# Fitting a helical minibinder to a DUF1684 domain

How can a small protein cover exposed aromatic rings while also accommodating the charges scattered around them? That is the problem posed by this site on a DUF1684 domain-containing protein from a Chloroflexia bacterium, where phenylalanines and tyrosines lie among lysines, arginines and glutamates. All structures and binding outcomes here are computed, not measured, and may be mistaken.

Target sequence: MTDAPTKLDGFRQRKDVFFKEHAQSPLSDAQKIVFTHLNYFPENADLRLALDIDTAGEGIGEEVTIGTVSGEAKQYVRAGRVHFEVERQPVSLTVFKEQTRGNYFVPFRDTTAGQETYEVGRYLEPKLLPDGRLSMDFNLVYNPYCAYNTGWACPIPPFENVVKAPIRAGETLPNLPKDERPVH

Starting binder, 63 residues in three helices: RKKFFLLSEKELERLYRMFGLNEKEQEALEEFVEEFEEEGDEEDPDWLYEFITQIVGMIKRGR

Co-folded model of the target and the binder:
């Protein structure tokens, strides 16, 4: 057993550096002073998935307006849905993309929201695999910038992506003082 | 332009175009990418692509 960080550990260490030091970080100067690292669920191999994209359902290919925390609305298209299980419970999530181009985007809210995770929801950017499936590694789930500060126009997960199961993988609430986090 | 070990200039340009980054954002991220390619994991070149994709996504989704 080596002491070398895993690939996921290396990813997360690079992200910590970005959060603490980079101008595009969501953290304020005060937050950067106390910031050490982001927090995560333990890595969960059961939630590292490769899923078929279901394109036969209602609303697929249609434009959708998604609201944001700021009140601004953003335009997306339903690209498809994925179906899987969490703790033997069936879960479906709609996968979005922007109208003309862009990567896939899955805003979602699960039962961890407001407890272990940000109350509004979390995001995943699935990768299209050469065989046509989506790489759905929930260990890569991240908090919207809005979890850290005000002033962002973060999409609110649509009701269809509010799921009744706990997706315990990816980013959890930051290790920052409560009085320095946005009030909702 | 500098050659990146794990990502080609074409791959980076495709990512920036996909997310609609302006020139200032592209320049800032290129500097960041260069720093991490020096420390990158050559056993899995997809990790740099995955990392950059998440960073760009986080910035885009918050705009």
């Amino acid at each position: 057993m080596t002491d070398a960080p895993t690939k996921l550990d290396g990813f997360r260490q690079r992200k910590d550096v970005f959060f603490k030091e980079h101008a595009q970080s969501p953290l304020s100067d005060a937050q950067k002073i106390v910031f050490t690292h982001l927090n995560y669920f333990p890595e969960n191999a059961d939630l590292r998935l490769a899923l078929d994209i279901d394109t036969a359902g209602e609303g697929i290919g249609e434009e959708v307006t998604i609201g944001t925390v700021s009140g601004e609305a953003k335009q997306y298209v339903r690209a498809g849905r994925v179906h899987f299980e969490v703790e033997r419970q069936p879960v479906s999530l709609t996968v979005f993309k922007e109208q003309t181009r862009g990567n896939y985007f899955v805003p979602f809210r699960d039962t961890t929201a407001g407890q272990e995770t940000y109350e509004v929801g979390r995001y995943l950017e699935p990768k299209l695999l050469p065989d046509g499936r989506l790489s759905m590694d929930f260990n890569l789930v991240y908090n919207p910038y809005c979890a850290y500060n005000t002033g962002w126009a973060c999409p609110i997960p649509p009701f269809e992506n509010v799921v009744k199961a706990p997706i315990r993988a990816g980013e959890t609430l930051p290790n920052l003082p409560k009085d320095e986090r946005p009030v909702h | 332009r500098k050659k990146f070990f794990l990502l080609s200039e074409k791959e980076l340009e495709r990512l920036y175009r996909m997310f609609g980054l302006n020139e200032k954002e592209q320049e800032a991220l290129e500097e960041f990418v260069e720093e991490f390619e020096e420390e990158g994991d050559e056993e899995d070149p997809d990790w740099l692509y995955e990392f950059i994709t998440q960073i760009v996504g986080m910035i885009k989704r918050g705009r």

Every edit is to the binder. Each trial is compared with the parent, the best design up to that point.

## Helix 3 and its neighbors

Trial 1. In binder helix 3, E50 rests against target F11 and L140. Binder R61 forms a salt bridge with target E125, lies against F105 and Y123, and hydrogen-bonds to N103 and, through its backbone, K74. How do E50S and R61S fare?

Result: The variant scores below the parent and is dropped. It has no reliable modelled pose. Serine is probably too short to replace these contacts, though either edit could be responsible.

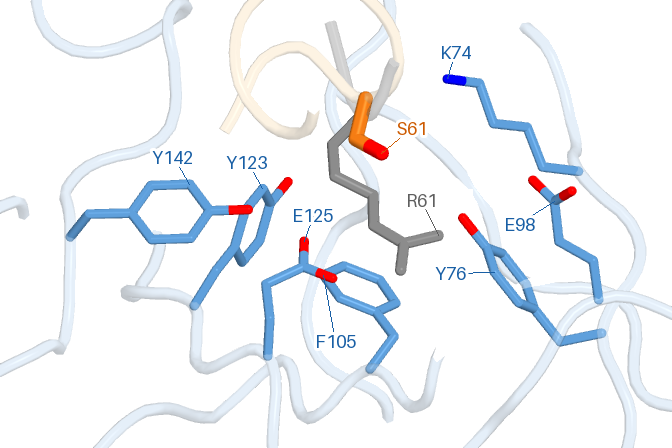
R61S, with the variant overlaid on the parent's pose, near target K74, E98, F105, Y123 and E125 (old side chain gray, new orange, target blue). In every panel, a dashed line is a polar contact in that particular model; only those that persist from model to model count as bonds in the text.

Trial 2. Also in helix 3, binder Y49 has no consistent target partner, while I55 touches target F18. What follows from Y49K and I55L?

Result: Predicted binding is about the same, so the parent stays. K49 also lacks a partner, L55 still meets target F18, and binder F32 picks up target V17. Leucine seems an adequate substitute for its similarly sized isomer.

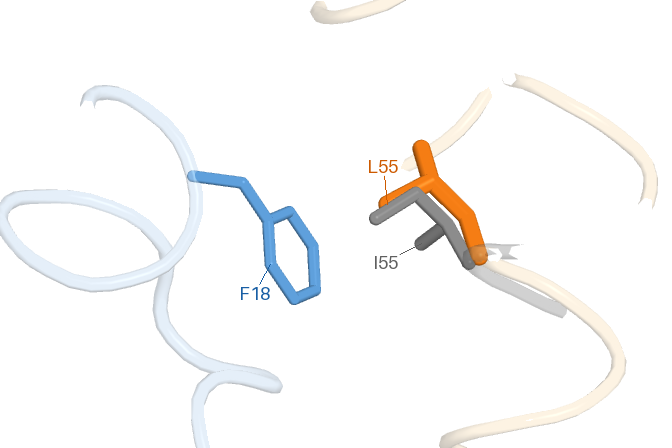
I55L beside target F18.

Trial 3. Binder F32, in helix 2, contacts target F18 and H22, while R61 reaches target E125, F105 and Y123. What about F32L with R61H?

Result: The variant scores level with the parent and is not kept. L32 retains only target F18, and binder M18 loses target N103. H61 keeps the aromatic contacts and hydrogen-bonds to target Y76 and E125, so a flat, polar ring can apparently do much of arginine's job.

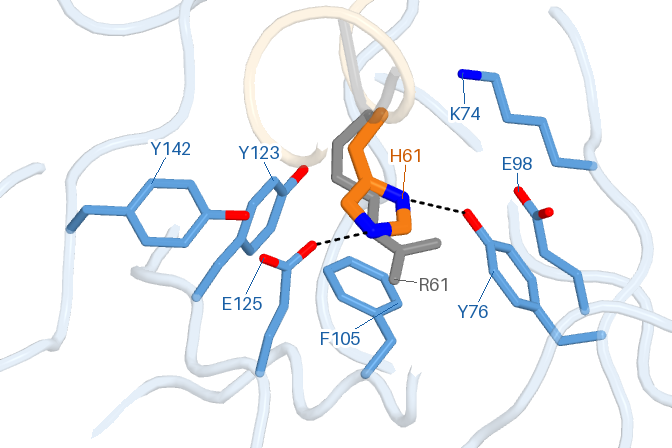
R61H among target Y76, F105, Y123 and E125.

Trial 4. Binder G57, in helix 3, only grazes target E125 and Y142. The terminal R63 hydrogen-bonds through its backbone to target K74. How do G57A and R63Q compare?

Result: This is a predicted gain, and the variant becomes the parent. A57 settles against target E125, while Q63 merely brushes E72, K74, W152 and A153. Binder W47 loses target L8, and binder K60 loses its salt bridge to target E98. Alanine may steady the helix and fill a small gap, and glutamine removes a positive charge near target K74, but the effects cannot be separated.

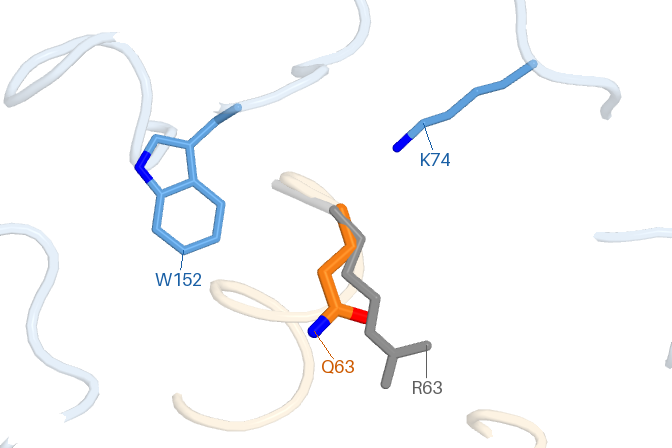
R63Q near target K74 and W152.

Trial 5. Binder M18, in helix 1, touches target N103. Binder R61 now forms salt bridges with both E98 and E125 of the target. What happens with M18Y and R61E?

Result: The variant is predicted to bind far more weakly and is discarded. No dependable pose emerges. Placing glutamate between target glutamates likely causes repulsion, although the bulky tyrosine may contribute.

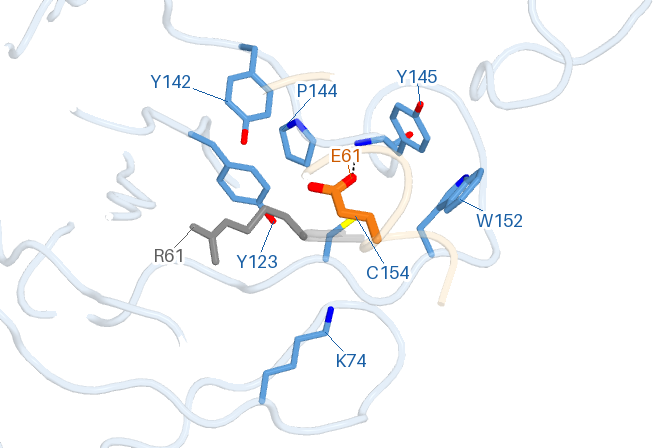
R61E, shown with target K74, Y123, Y142, Y145 and W152.

## The tip of helix 3 and the flanking contacts

Trial 6. Binder G62, at the tip of helix 3, shares a backbone hydrogen bond with target A153, and M18 leans on target N103. What do M18K and G62A do?

Result: Predicted binding hardly moves, and the parent stands. K18 still touches target N103. A62 keeps the backbone bond and adds contact with target Y145 and W152, suggesting room for a methyl group but no clear reward.

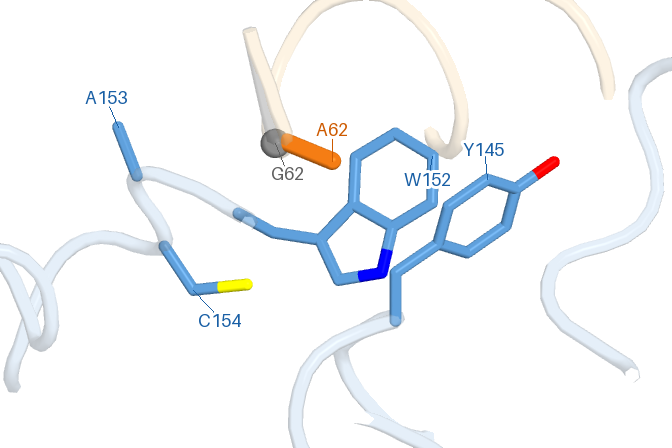
G62A beside target Y145, W152, A153 and C154.

Trial 7. Binder E39, in the loop before helix 3, forms a salt bridge with target R14, and G62 bonds to target A153. How does E39D fare alongside G62A?

Result: The variant scores about even with the parent and is set aside. D39 has no lasting contact, and A62 behaves as before. Binder W47 and L48 gain contacts with target L8 and R14, respectively, perhaps offsetting the lost salt bridge.

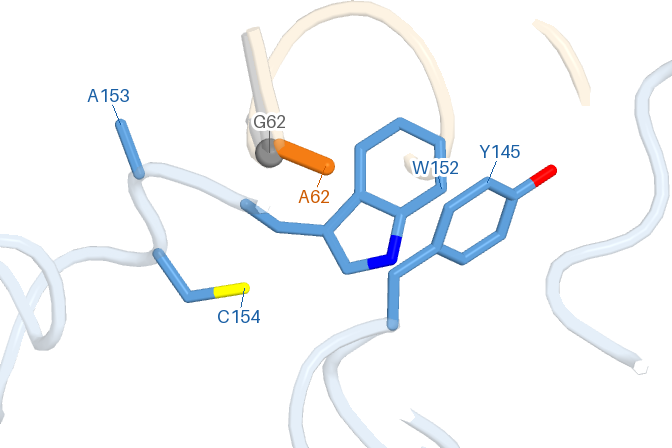
G62A with target Y145, W152, A153 and C154 around it.

Trial 8. Binder Q54, midway along helix 3, lies against target F11 and Y142 and hydrogen-bonds to K15 and the L140 backbone. Binder R61 pairs with target E98 and E125. What comes of Q54R and R61L?

Result: A large predicted loss rules the variant out, and its pose is uncertain. Leucine cannot bond to the glutamates, and arginine at 54 would bring positive charge near target K15. Either could explain the drop.

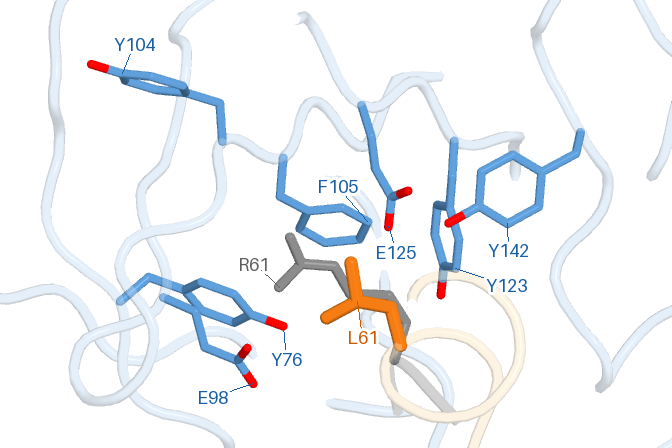
R61L among target Y76, E98, F105, Y123 and E125.

## Along the target's N-terminal helix

Trial 9. In helix 3, binder I55 meets target F18, and I59 meets target Q24 and Y145. How does the aromatic pair I55W and I59F perform?

Result: The variant is expected to be a much weaker binder and is dropped. W55 still touches target F18, but F59 loses Y145. Binder F32 loses target H22, which now hydrogen-bonds to binder E31, and binder E50 loses target F11 and K127. The larger rings may push the binder out of its seat.

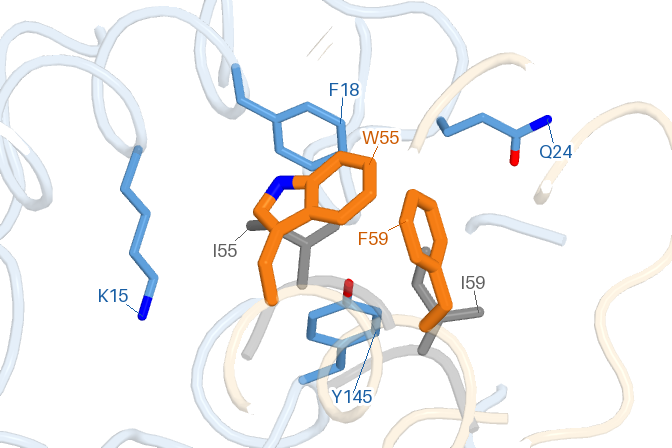
I55W and I59F near target K15, F18, Q24 and Y145.

Trial 10. Binder Q54 hydrogen-bonds to target K15 and L140, next to I55 on target F18. What is the effect of Q54L and I55Y?

Result: The variant is predicted to bind more weakly, so the parent remains. L54 touches target E125 and L140 but makes no hydrogen bonds. Y55 stays on target F18, while binder F32, E50 and F51 lose target H22, F11 and R14, respectively. Lost polar bonding, crowding at 55, or both may be responsible.

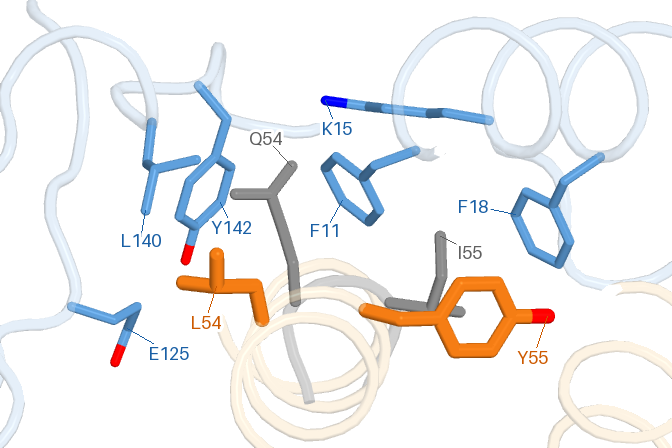
Q54L and I55Y with target F11, K15, F18, E125, L140 and Y142.

Trial 11. Binder loop residues E39 and E43 each form a salt bridge with target R14. What happens with E39D and E43Y?

Result: There is no clear predicted change, and neither edit is kept. This time D39 holds the salt bridge, while Y43 lies against target R14. The loop seems able to meet this arginine in several ways.

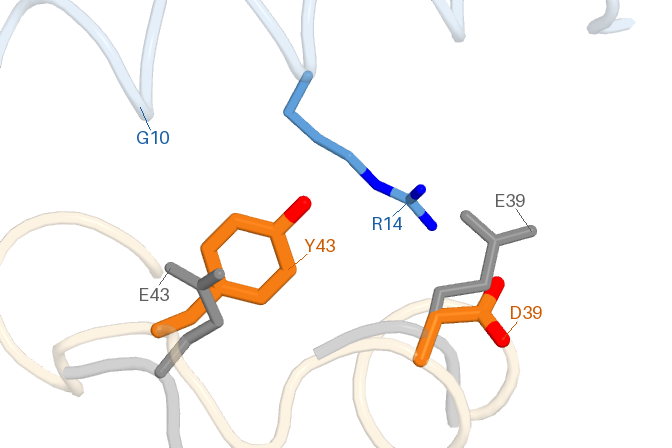
E39D and E43Y near target G10 and R14.

Trial 12. Binder W47, early in helix 3, covers target K7, F11 and R14, and M18 touches target N103. How do M18K and W47V fare?

Result: The variant scores above the parent and replaces it. K18 adds hydrogen bonds to target R101 and N103, while V47 keeps K7 and F11. Binder F51 now reaches target F18, and binder R61 bonds to the target's Y104 backbone. The smaller valine may let helix 3 seat better. M18K brought no gain alongside G62A, which hints at W47V without isolating it.

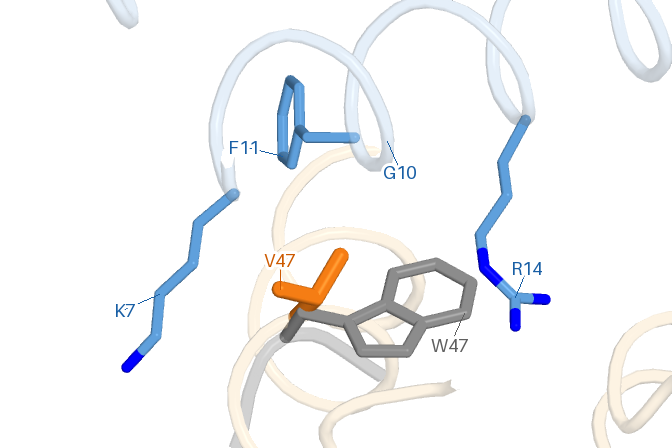
W47V against target K7, G10, F11 and R14.

## The polar rim and the body of helix 3

Trial 13. Neither binder A28, in helix 2, nor T53, in helix 3, contacts the target consistently. What do A28N and T53E do?

Result: The variant is expected to be a stronger binder and becomes the parent. N28 makes no lasting contact, but E53 forms a salt bridge with target K127, a plausible source of the gain. Hydrogen bonds also shift: binder E37 and D41 gain bonds to target R14 and Q13, while binder K18 and E35 lose bonds to target N103 and H22.

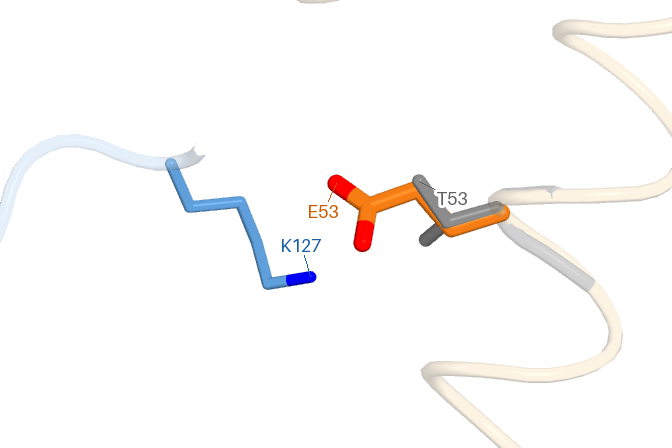
T53E beside target K127.

Trial 14. Binder R61 pairs with target E98 and E125 and lies against F105 and Y123. Its neighbor G62 bonds to the backbone of target A153. What follows from R61H and G62L?

Result: The variant scores far below the parent and is discarded. H61 keeps target K74, F105 and E125 but loses E98, Y104 and Y123. L62 touches target Y145 and W152 but gives up the A153 bond. Since H61 and A62 were each tolerated in other combinations, leucine's bulk is the likelier culprit, though this is unproven.

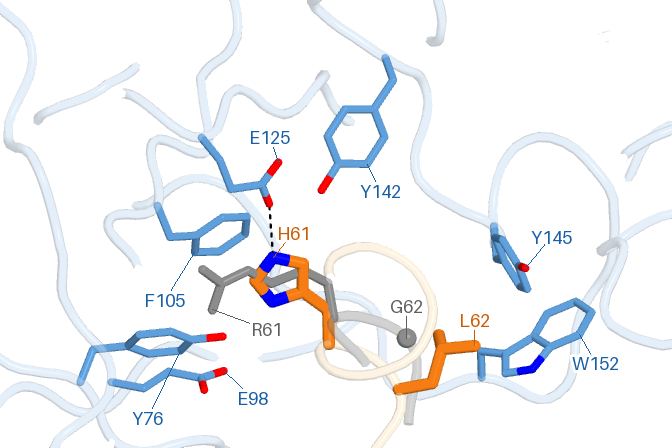
R61H and G62L with target E98, F105, E125, Y145 and W152.

Trial 15. Binder loop residue E42 holds target R14 by a salt bridge and a backbone hydrogen bond. Binder F51, in helix 3, spans target F11, R14, K15 and F18. How do E42D and F51L compare?

Result: Predicted binding is essentially unchanged, so the parent stays. D42 lets go of target R14, L51 loses only F18, and binder F36 trades target F18 and H22 for contact with R14. The contacts do not explain why these losses cost so little.

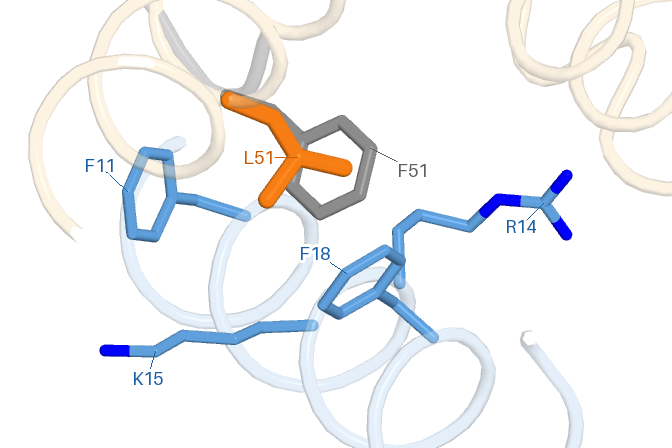
F51L against target F11, R14, K15 and F18.

## What this target wants

The best design comes from trial 13 and carries M18K, A28N, W47V, T53E, G57A and R63Q. It scores far above the starting binder, with a confidently modelled interface.

Its sequence: RKKFFLLSEKELERLYRKFGLNEKEQENLEEFVEEFEEEGDEEDPDVLYEFIEQIVAMIKRGQ

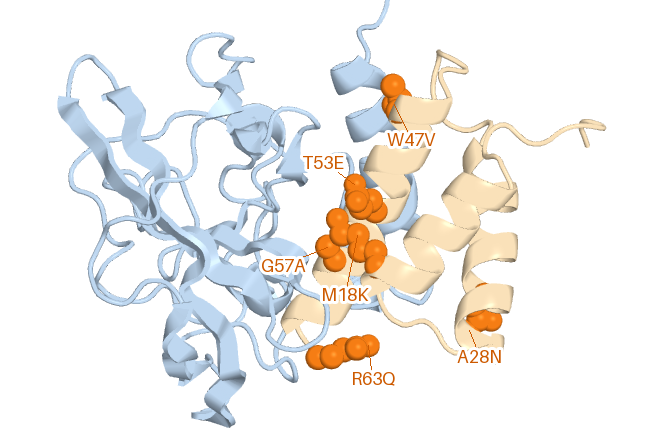
The final complex, with the target pale blue, the binder pale orange and side chains that differ from the start as orange spheres.

The predictions favor a binder whose helix 3 lays nonpolar side chains at 47, 51, 55, 58 and 59 over target F11, F18, F19, Y142 and Y145, supported by binder F32 and F36. Moderate size appears sufficient: valine suits 47, and leucine is tolerated at 32, 51 and 55.

Among the polar contacts, they favor binder Q54 for hydrogen bonds to target K15 and L140, and binder R61 for target E98, E125 and the nearby rings, with histidine a possible substitute. The improved designs also put glutamate at 53 opposite target K127, alanine at 57, and lysine at 18 beside target N103. Glycine or alanine at 62 preserves the backbone bond to target A153, while the loop facing target R14 is more forgiving.

The predictions disfavor designs with aromatics at 55 and 59, arginine or leucine at 54, serine, glutamate or leucine at 61, or leucine at 62. Each was tried alongside another edit, so these warnings are inferences from pairs.